The target is undecaprenyl-diphosphate phosphatase from Pseudomonadota.

Target sequence: MEKLSALLENTAETIEDADAALVEKVAPSDKAAVQALSLIGEIGDQPPMRALCASIIIFGLIRRDAKLTLAGVRMLTAHTIATKAKNVLKKRVDRVRPDAREGEDDHRVKAGVSASHDETSFPSGHSAGALAVGAAFGRAFPEHKAVAVGSATAIALLQVPRRSHYLSDVIVGSAIGLVCEGVVDRLIRGFGLSGRRRRA

Starting minibinder: DDDDDDDDDDDYYLELLTALRLLFFVTGGDVNDDDADELVEWIKDKKNNPDHKKKPNPKQDKFLDKFLKLILKDDKKEKKKKKKKKKK

In silico complex, binder last:
């Protein structure tokens, strides 16, 4: 147990140090460039993502289009579950964001209960929400999957050069989003009777 | 033609019913077995009531209003948080 604990701590420190180094390598030094990236990255915030999902639902309802309404409902459900799941971790972990880093160990992941924006870097909510929405949209419209997932991935990765999150925050957040979307799909297909009828 | 289209639509209606129940559950909304059924039935009833004559009945209209409030609910909480942050 002590050897495993030491291995996990050394691996975590290596990842945390690589995270900090990557931000300094890819983030622009020009404040105007960082602000431009931040404006683009705000598309991944919860309100714009929820507005996208709601717009698809409302448009589907106006047209009485079951496929389009289902797509929006899948997207909103996946976004909601992913947001709740990442909040479970975010409320139990402190990590100072790259743009608020002052101390030598601020980039470390620590157990904690801070609600401060500057201390809630891990995991990335933008990444969880964007990947959940993108994956759900791509599942509903497979012909647009590459654009949907690619756009979501771009939003998630943008958090690093805008100094909002470390890459490991983004990876864990993205994994949460994808897992939550997969669970939503399995629940919808697993409790729906239509899947059995089409397979027969 | 219509037979093939009807079969494909049946798959979406059943999945939509399940997805609506899941959404209500995860957002903490009150869901009974009839709420999601009413919304799906309103969507299905497009063939029987074309055009503007196809307005939701009062029961369906209440469910649509409840549903729309549910999907837009969290925007108010986020706006309040942003206003508090801007004051500082």
């Amino acid at each position: 147990m002590e050897k495993l604990s030491a291995l996990l701590e050394n691996t975590a420190e290596t990842i945390e140090d690589a995270d900090a180094a990557l931000v300094e390598k890819v983030a622009p030094s020009d404040k105007a460039a960082v602000q431009a990236l931040s404006l683009i990255g705000e598309i991944g915030d919860q309100p714009p993502m929820r507005a996208l999902c709601a717009s698809i639902i409302i448009f589907g309802l106006i047209r009485r289009d079951a496929k389009l309404t289902l797509a929006g409902v899948r997207m909103l459900t996946a976004h909601t579950i992913a947001t709740k799941a990442k909040n479970v971790l975010k409320k139990r972990v402190d990590r100072v964001r790259p743009d608020a880093r002052e101390g030598e160990d601020d980039h470390r992941v620590k157990a904690g209960v801070s609600a401060s924006h500057d201390e809630t870097s891990f995991p990335s909510g933008h990444s969880a929400g964007a990947l959940a929405v993108g994956a759900a949209f791509g599942r509903a419209f497979p012909e647009h999957k590459a654009v949907a997932v690619g756009s979501a991935t771009a939003i998630a990765l943008l958090q690093v050069p805008r100094r909002s999150h470390y890459l490991s925050d983004v990876i864990v957040g993205s994994a949460i989003g994808l897992v939550c979307e997969g669970v939503v799909d399995r629940l919808i297909r697993g409790f729906g009777l239509s899947g059995r009828r089409r397979r027969a | 033609d219509d037979d093939d289209d009807d079969d494909d639509d049946d798959d979406y209606y059943l999945e939509l019913l399940t997805a609506l129940r899941l959404l209500f559950f995860v957002t903490g909304g009150d869901v009974n077995d009839d709420d999601a059924d009413e919304l799906v039935e309103w969507i299905k009833d497009k063939k029987n009531n074309p055009d503007h004559k196809k307005k939701p009945n009062p029961k369906q209209d209440k469910f649509l209003d409840k549903f729309l409030k549910l999907i837009l609910k969290d925007d108010k909480k986020e706006k309040k948080k942003k206003k508090k942050k801007k004051k500082k």

Every structure and binding effect here comes from computation, not experiment.

## Candidate 1

The binder gets proline in place of Glu15, asparagine in place of Leu22, phenylalanine in place of Leu39 and methionine in place of Asp74. On the target, Glu15 pairs with Arg74, Leu22 contacts Thr77, Val184 and Leu187, Leu39 touches Leu61, and Asp74 pairs with Arg50.

Predicted affinity drops sharply, leaving no reliable pose. Proline could disrupt helix 1, though the lost salt bridges and nonpolar packing are also suspects.

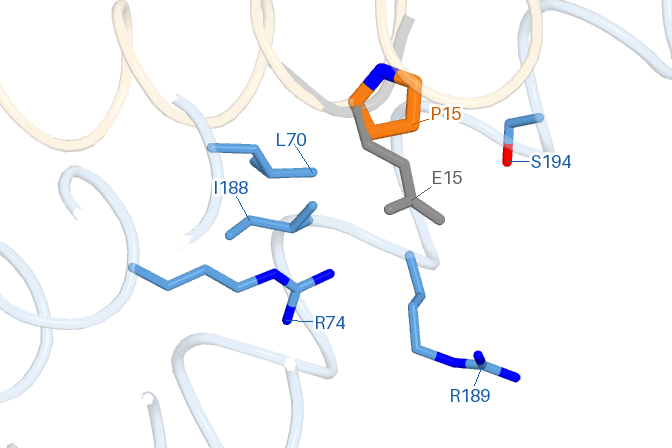
Proline in place of binder Glu15 near target Leu70, Arg74 and Ile188, with old side chains gray, new ones orange and target residues blue. Dashes in these pictures mark polar contacts in a single prediction; a bond that most other predictions lack is treated as absent in the text.

## Candidate 2

This tries arginine in place of Lys44, a helix 2 residue without lasting target contact.

Modelled complex formation is essentially unaffected. Arginine keeps the charge and also stays off the interface.

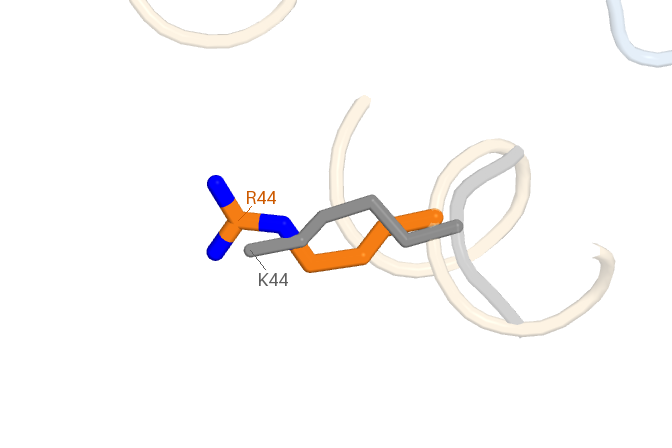
Arginine in place of binder Lys44, with no target residue close enough to show.

## Candidate 3

The mutations are glutamate in place of Leu16, alanine in place of Leu23, valine in place of Asn49 and valine in place of Ile71. Leu16 covers target Ala66, Thr69 and Leu70; Leu23 covers target Val73, Leu76 and Thr77; Ile71 meets target Ala54, Ile57 and Leu76. Asn49 lies in a noncontacting loop.

Predicted binding deteriorates badly, and placement becomes uncertain. Adding charge while shrinking side chains probably suits this largely nonpolar surface poorly.

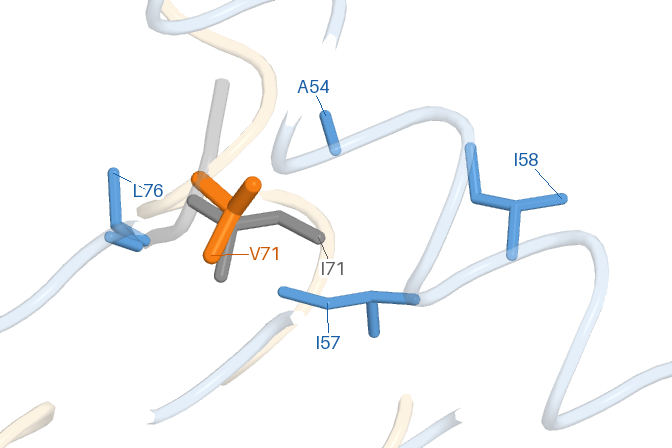
Valine in place of binder Ile71 near target Ala54, Ile57, Ile58 and Leu76.

## Candidate 4

Helix 3 takes valine in place of Leu64, which only grazes target Leu61.

Computed affinity falls below that of the current lead, still the starting design. Valine holds no steady contact, so leucine's reach or stronger helix preference may matter.

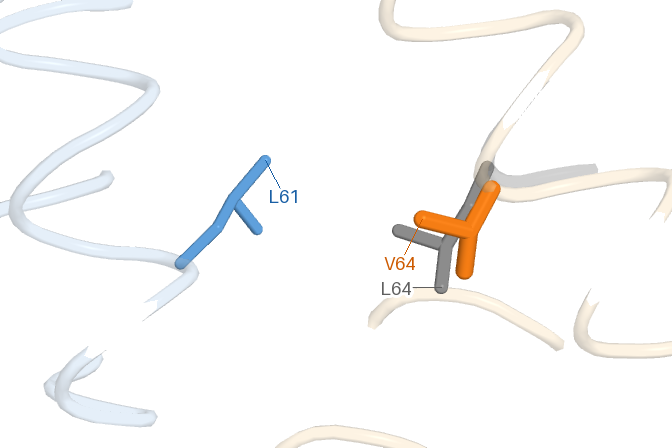
Valine in place of binder Leu64 beside target Leu61.

## Candidate 5

This combines arginine in place of Tyr12, methionine in place of Leu16, leucine in place of Val26 and tyrosine in place of Leu68. On the target, Tyr12 touches Ala66 and Lys67, Leu16 the patch around Leu70, Val26 Thr80 and Ile81, and Leu68 Ile58.

The variant is predicted to lower affinity. Met16 and Tyr68 keep their partners, Arg12 adds target Leu70, and Leu26 trades target Thr80 for a backbone hydrogen bond to target Lys84. These contacts don't clearly explain the decline.

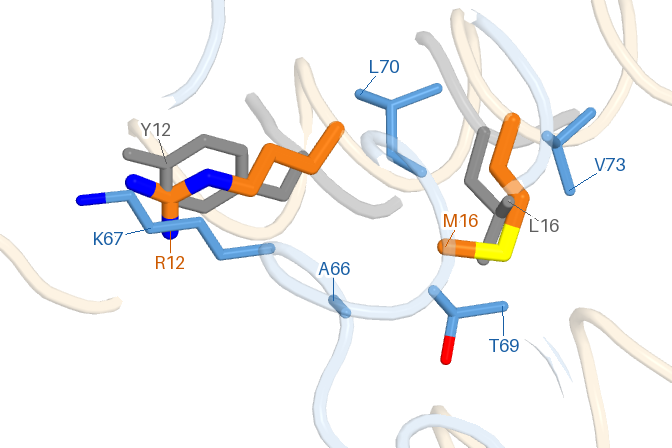
Methionine in place of binder Leu16 and arginine in place of Tyr12, near target Ala66, Lys67 and Leu70.

## Candidate 6

Here we have tryptophan in place of Asp8, glutamine in place of Tyr12, asparagine in place of Leu64 and tryptophan in place of Leu68. Asp8 has no regular partner; the others touch target Ala66 and Lys67, Leu61 (faintly), and Ile58, respectively.

In the model, this disfavors complex formation. Trp8 takes over the target patch that Gln12 leaves, while Asn64 and Trp68 meet target Ile58. The binder shifts and its Phe67 loses target Leu61, suggesting that the added bulk displaces useful packing.

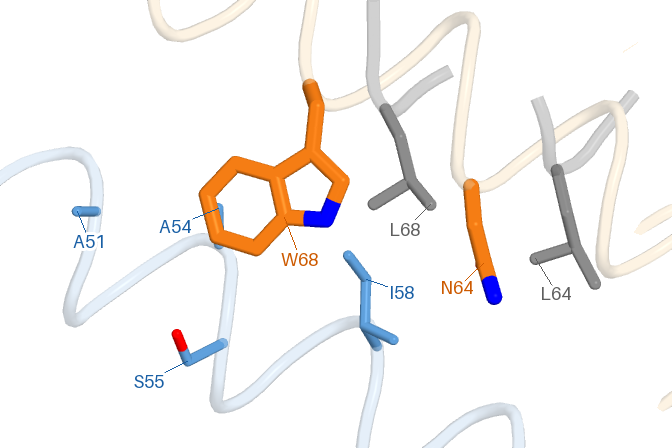
Tryptophan in place of binder Leu68 and asparagine in place of Leu64 near target Ala54 and Ile58, with the old binder overlaid on the new pose.

## Candidate 7

Helix 1 gets phenylalanine in place of Leu16, threonine in place of Ala19 and valine in place of Leu23. Ala19 sits against target Val73 and Ile188, between the leucines contacting target Leu70 and Leu76.

Expected binding deteriorates steeply, with no convincing arrangement. This face may need a close shape match, and threonine and valine are also poorer helix formers.

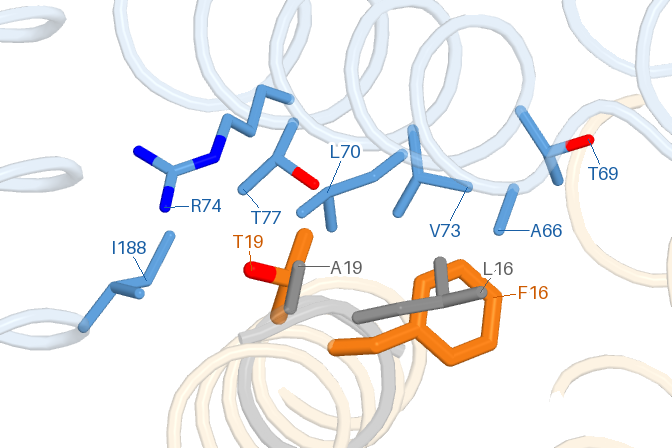
Threonine in place of binder Ala19 and phenylalanine in place of Leu16, near target Leu70, Val73 and Ile188.

## Candidate 8

This uses arginine in place of Thr27, isoleucine in place of Pro56 and asparagine in place of Lys87. Thr27, in helix 1, brushes target Thr80; the others lack steady contacts.

Predicted affinity improves, making this the current lead. Arg27 lies against target Leu76 and Thr80 and hydrogen-bonds to the latter, which may outweigh repulsion from target Arg50. Ile56 and Asn87 remain unengaged, but could contribute indirectly.

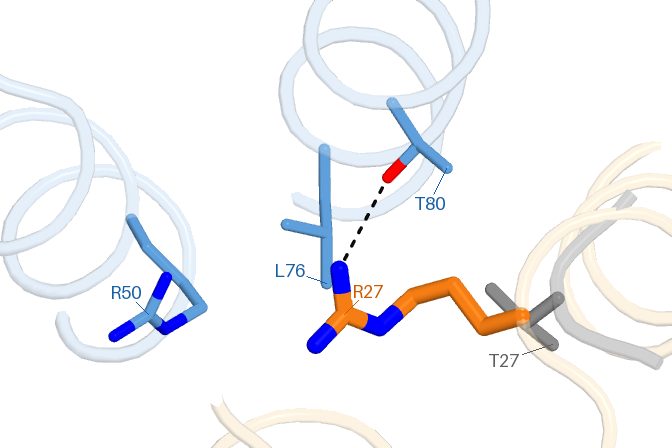
Arginine in place of binder Thr27 near target Arg50, Leu76 and Thr80.

## Candidate 9

Next come arginine in place of Glu15, glutamate in place of Leu22, arginine in place of Lys46 and tyrosine in place of Phe67. On the target, Glu15 now pairs with Arg74 and Arg189, Leu22 contacts Thr77 and Leu187, Lys46 hydrogen-bonds to Arg63's backbone, and Phe67 covers Ile57 and Leu61.

The variant is computed to be strongly affinity-lowering, without a trustworthy pose. Arg15 would face like charges, and Glu22 would put charge on a nonpolar patch.

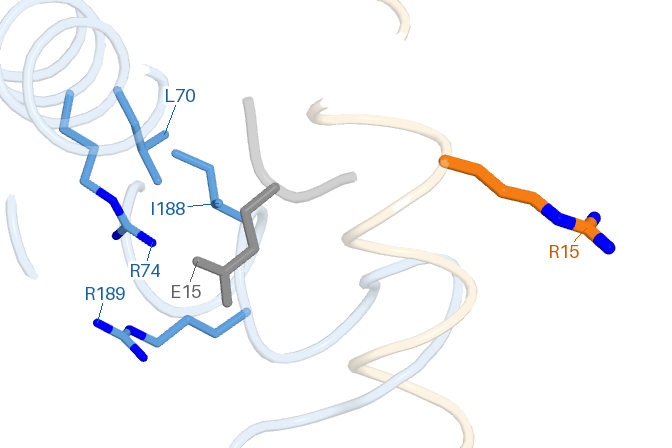
Arginine in place of binder Glu15 near target Arg74 and Arg189, overlaid on the earlier pose.

## Candidate 10

This has glutamate in place of Asp11, glutamate in place of Tyr12 and aspartate in place of His52. The originals touch target Arg197, Lys67 and, lightly, Arg64, respectively.

Modelled complex formation hardly changes, so the current lead stays. Glu12 contacts target Ala66 and Lys67, while Glu11 and Asp52 only skim the target. These edge positions appear tolerant.

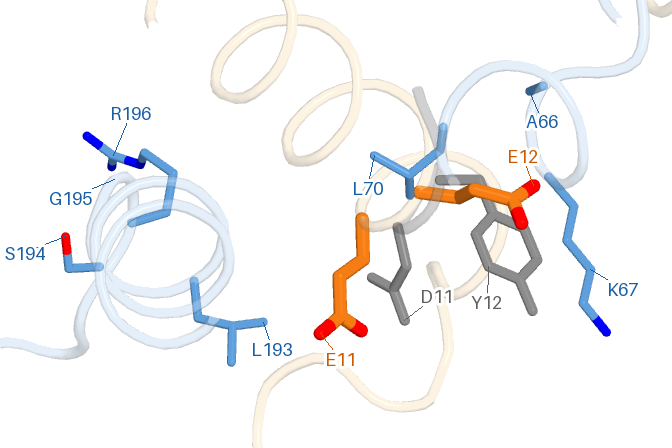
Glutamates in place of binder Tyr12 and Asp11, near target Ala66, Lys67 and Leu193.

## Candidate 11

We try asparagine in place of Asp2, arginine in place of Ile56 and arginine in place of Lys77. Only Lys77, in helix 4, reaches the target, grazing Lys91.

Predicted binding stays about level, and nothing carries forward. Arg77 approaches the like-charged target Lys86, while binder Asp11 and Glu78 gain salt bridges to target Arg196 and Arg50. The effects may cancel or simply be small.

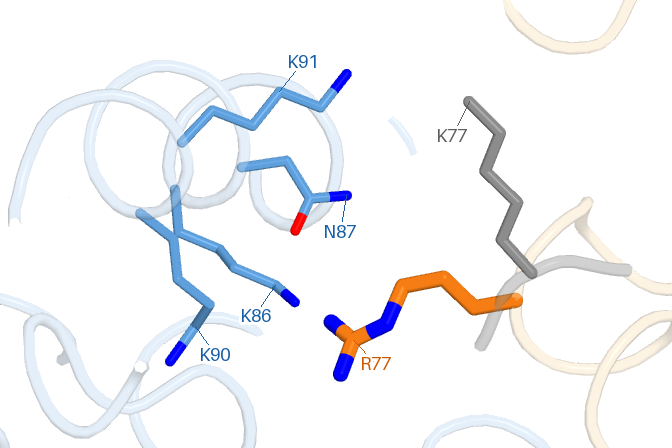
Arginine in place of binder Lys77 near target Lys86 and Lys91.

## Candidate 12

This brings glutamate in place of Asp10, leucine in place of Tyr12, tyrosine in place of Trp42 and phenylalanine in place of Ile43. Asp10 is unengaged. On the target, Tyr12 touches Lys67, Trp42 Leu61 and Arg64, and Ile43 Arg64, Ala66 and Thr69.

Computed affinity rises, and this becomes the current lead. Tyr42 hydrogen-bonds to the target backbone at Leu61, Phe43 adds target Asp65, Leu12 adds target Ala66 and Leu70, and Glu10 grazes target Arg199. Some packing is lost elsewhere, but a closer fit around the target's Arg64 loop plausibly helps; no mutation is isolated.

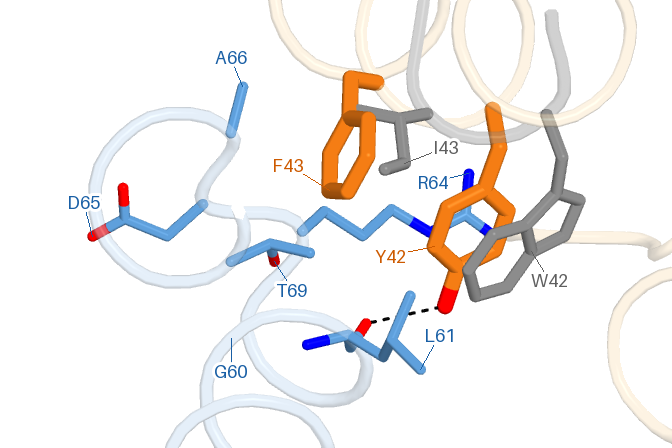
Phenylalanine in place of binder Ile43 and tyrosine in place of Trp42, near target Leu61, Arg64 and Asp65.

## Candidate 13

The set is alanine in place of Asp7, valine in place of Thr18, alanine in place of Val26 and valine in place of Lys46. Asp7 has no stable partner. On the target, Thr18 meets Ile188 and Phe191, Val26 Thr80 and Ile81, and Lys46 Arg63 and Arg64.

The prediction is a large affinity loss, with no dependable docking. Ala26 would cover less surface, and valine cannot replace lysine's side-chain hydrogen bonding.

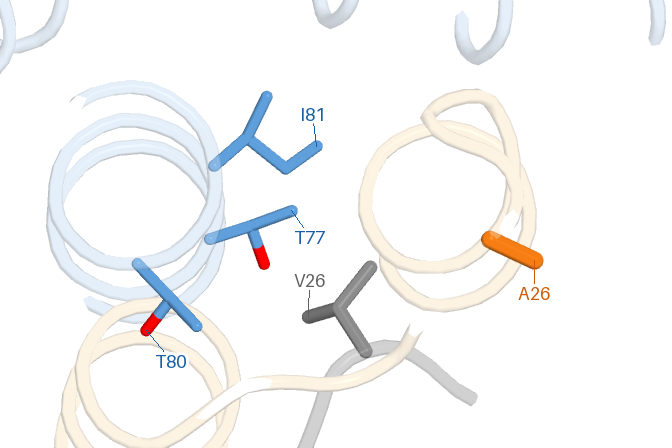
Alanine in place of binder Val26 near target Thr80 and Ile81, overlaid on the earlier pose.

## Candidate 14

Helix 3 gets alanine in place of Phe63, which has no persistent target contact.

The model favors complex formation more, so this is the new current lead. Ala63 is also off the interface, so contacts don't explain the gain; perhaps the helix settles better.

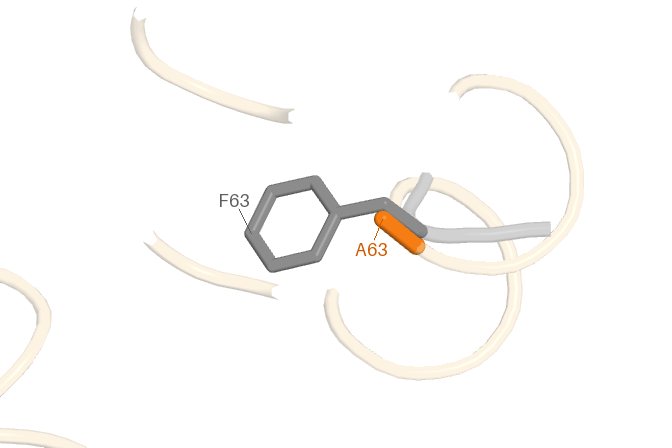
Alanine in place of binder Phe63, with no target residue near enough to draw.

## Candidate 15

This puts alanine in place of Asp11, by now without a steady target partner.

Expected binding is about unchanged, and the mutation isn't kept. Ala11 just brushes target Arg196, suggesting the charge here is dispensable.

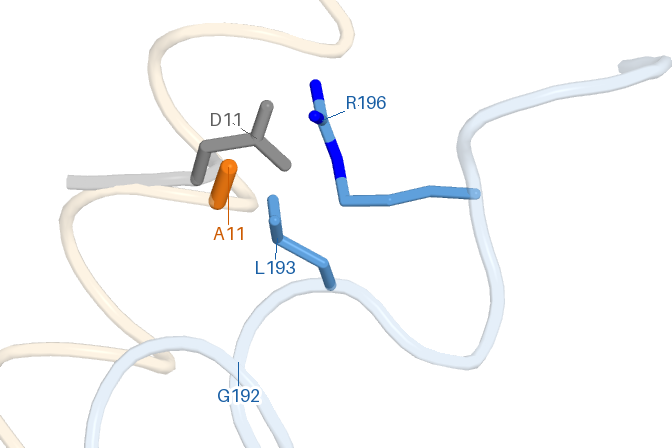
Alanine in place of binder Asp11 near target Leu193 and Arg196.

## Candidate 16

This combines asparagine in place of Glu15, glutamate in place of Leu23, leucine in place of Phe67 and leucine in place of Asp74. On the target, these residues respectively pair with Arg74, cover Val73, Leu76 and Thr77, contact Ile57 and Leu61, and graze Arg50.

Predicted affinity is greatly diminished, and no credible pose emerges. Losing the salt bridge and burying a carboxylate are likely contributors.

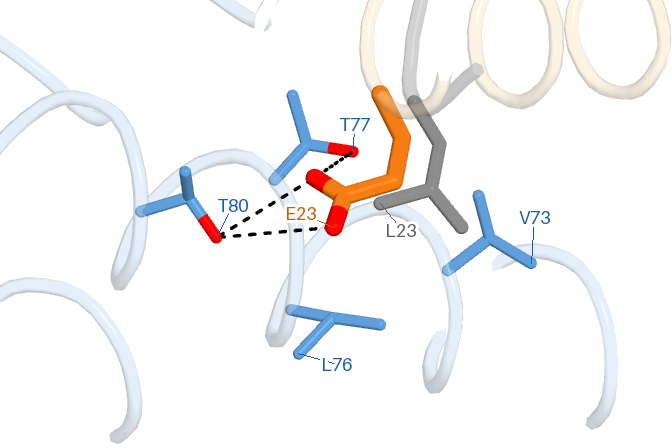
Glutamate in place of binder Leu23 near target Val73, Leu76 and Thr77.

## What the predictions favor

The best design is candidate 14, which also carries the mutations of candidates 8 and 12. It is predicted to bind far better than the start, with a confidently modelled interface.

Final sequence: DDDDDDDDDEDLYLELLTALRLLFFVRGGDVNDDDADELVEYFKDKKNNPDHKKKINPKQDKALDKFLKLILKDDKKEKKKKKKKKNK

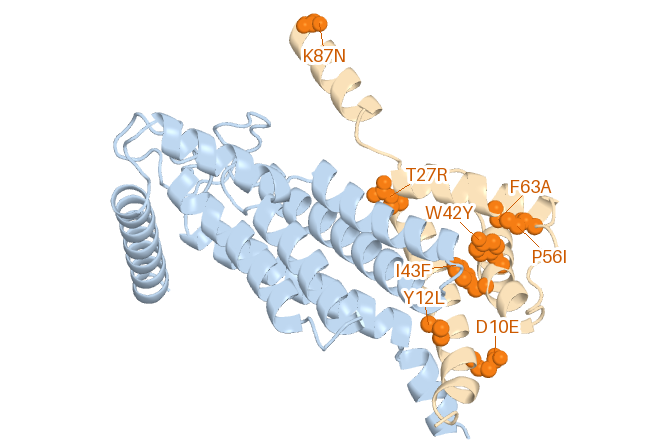
The final complex, with the target pale blue, the binder pale orange and mutated side chains as orange spheres.

The predictions favor a snug, mostly nonpolar helix 1 face: binder Leu16, Ala19, Leu22, Leu23 and Val26 along target Leu70, Ile188, Leu187, Val73 and Ile81. Beside it, they favor an acid at binder position 15 for target Arg74, and a long hydrogen-bond donor at 27 for target Thr80.

Around target Leu61 and the Arg64 loop, the preferred binder side chains are aromatic at 42 and 43, with Tyr42 and Lys46 bonding to the target backbone. Hydrophobic Leu64, Phe67 and Ile71 on the binder cover target Ile57, Ile58 and Leu61, and binder position 63 prefers alanine to phenylalanine.

The models argue against charging or shrinking the nonpolar face, replacing binder Glu15, shortening binder Leu64 or putting large aromatics at binder position 68. Apart from those at 63 and 64, these preferences are inferred from contacts and combined mutations.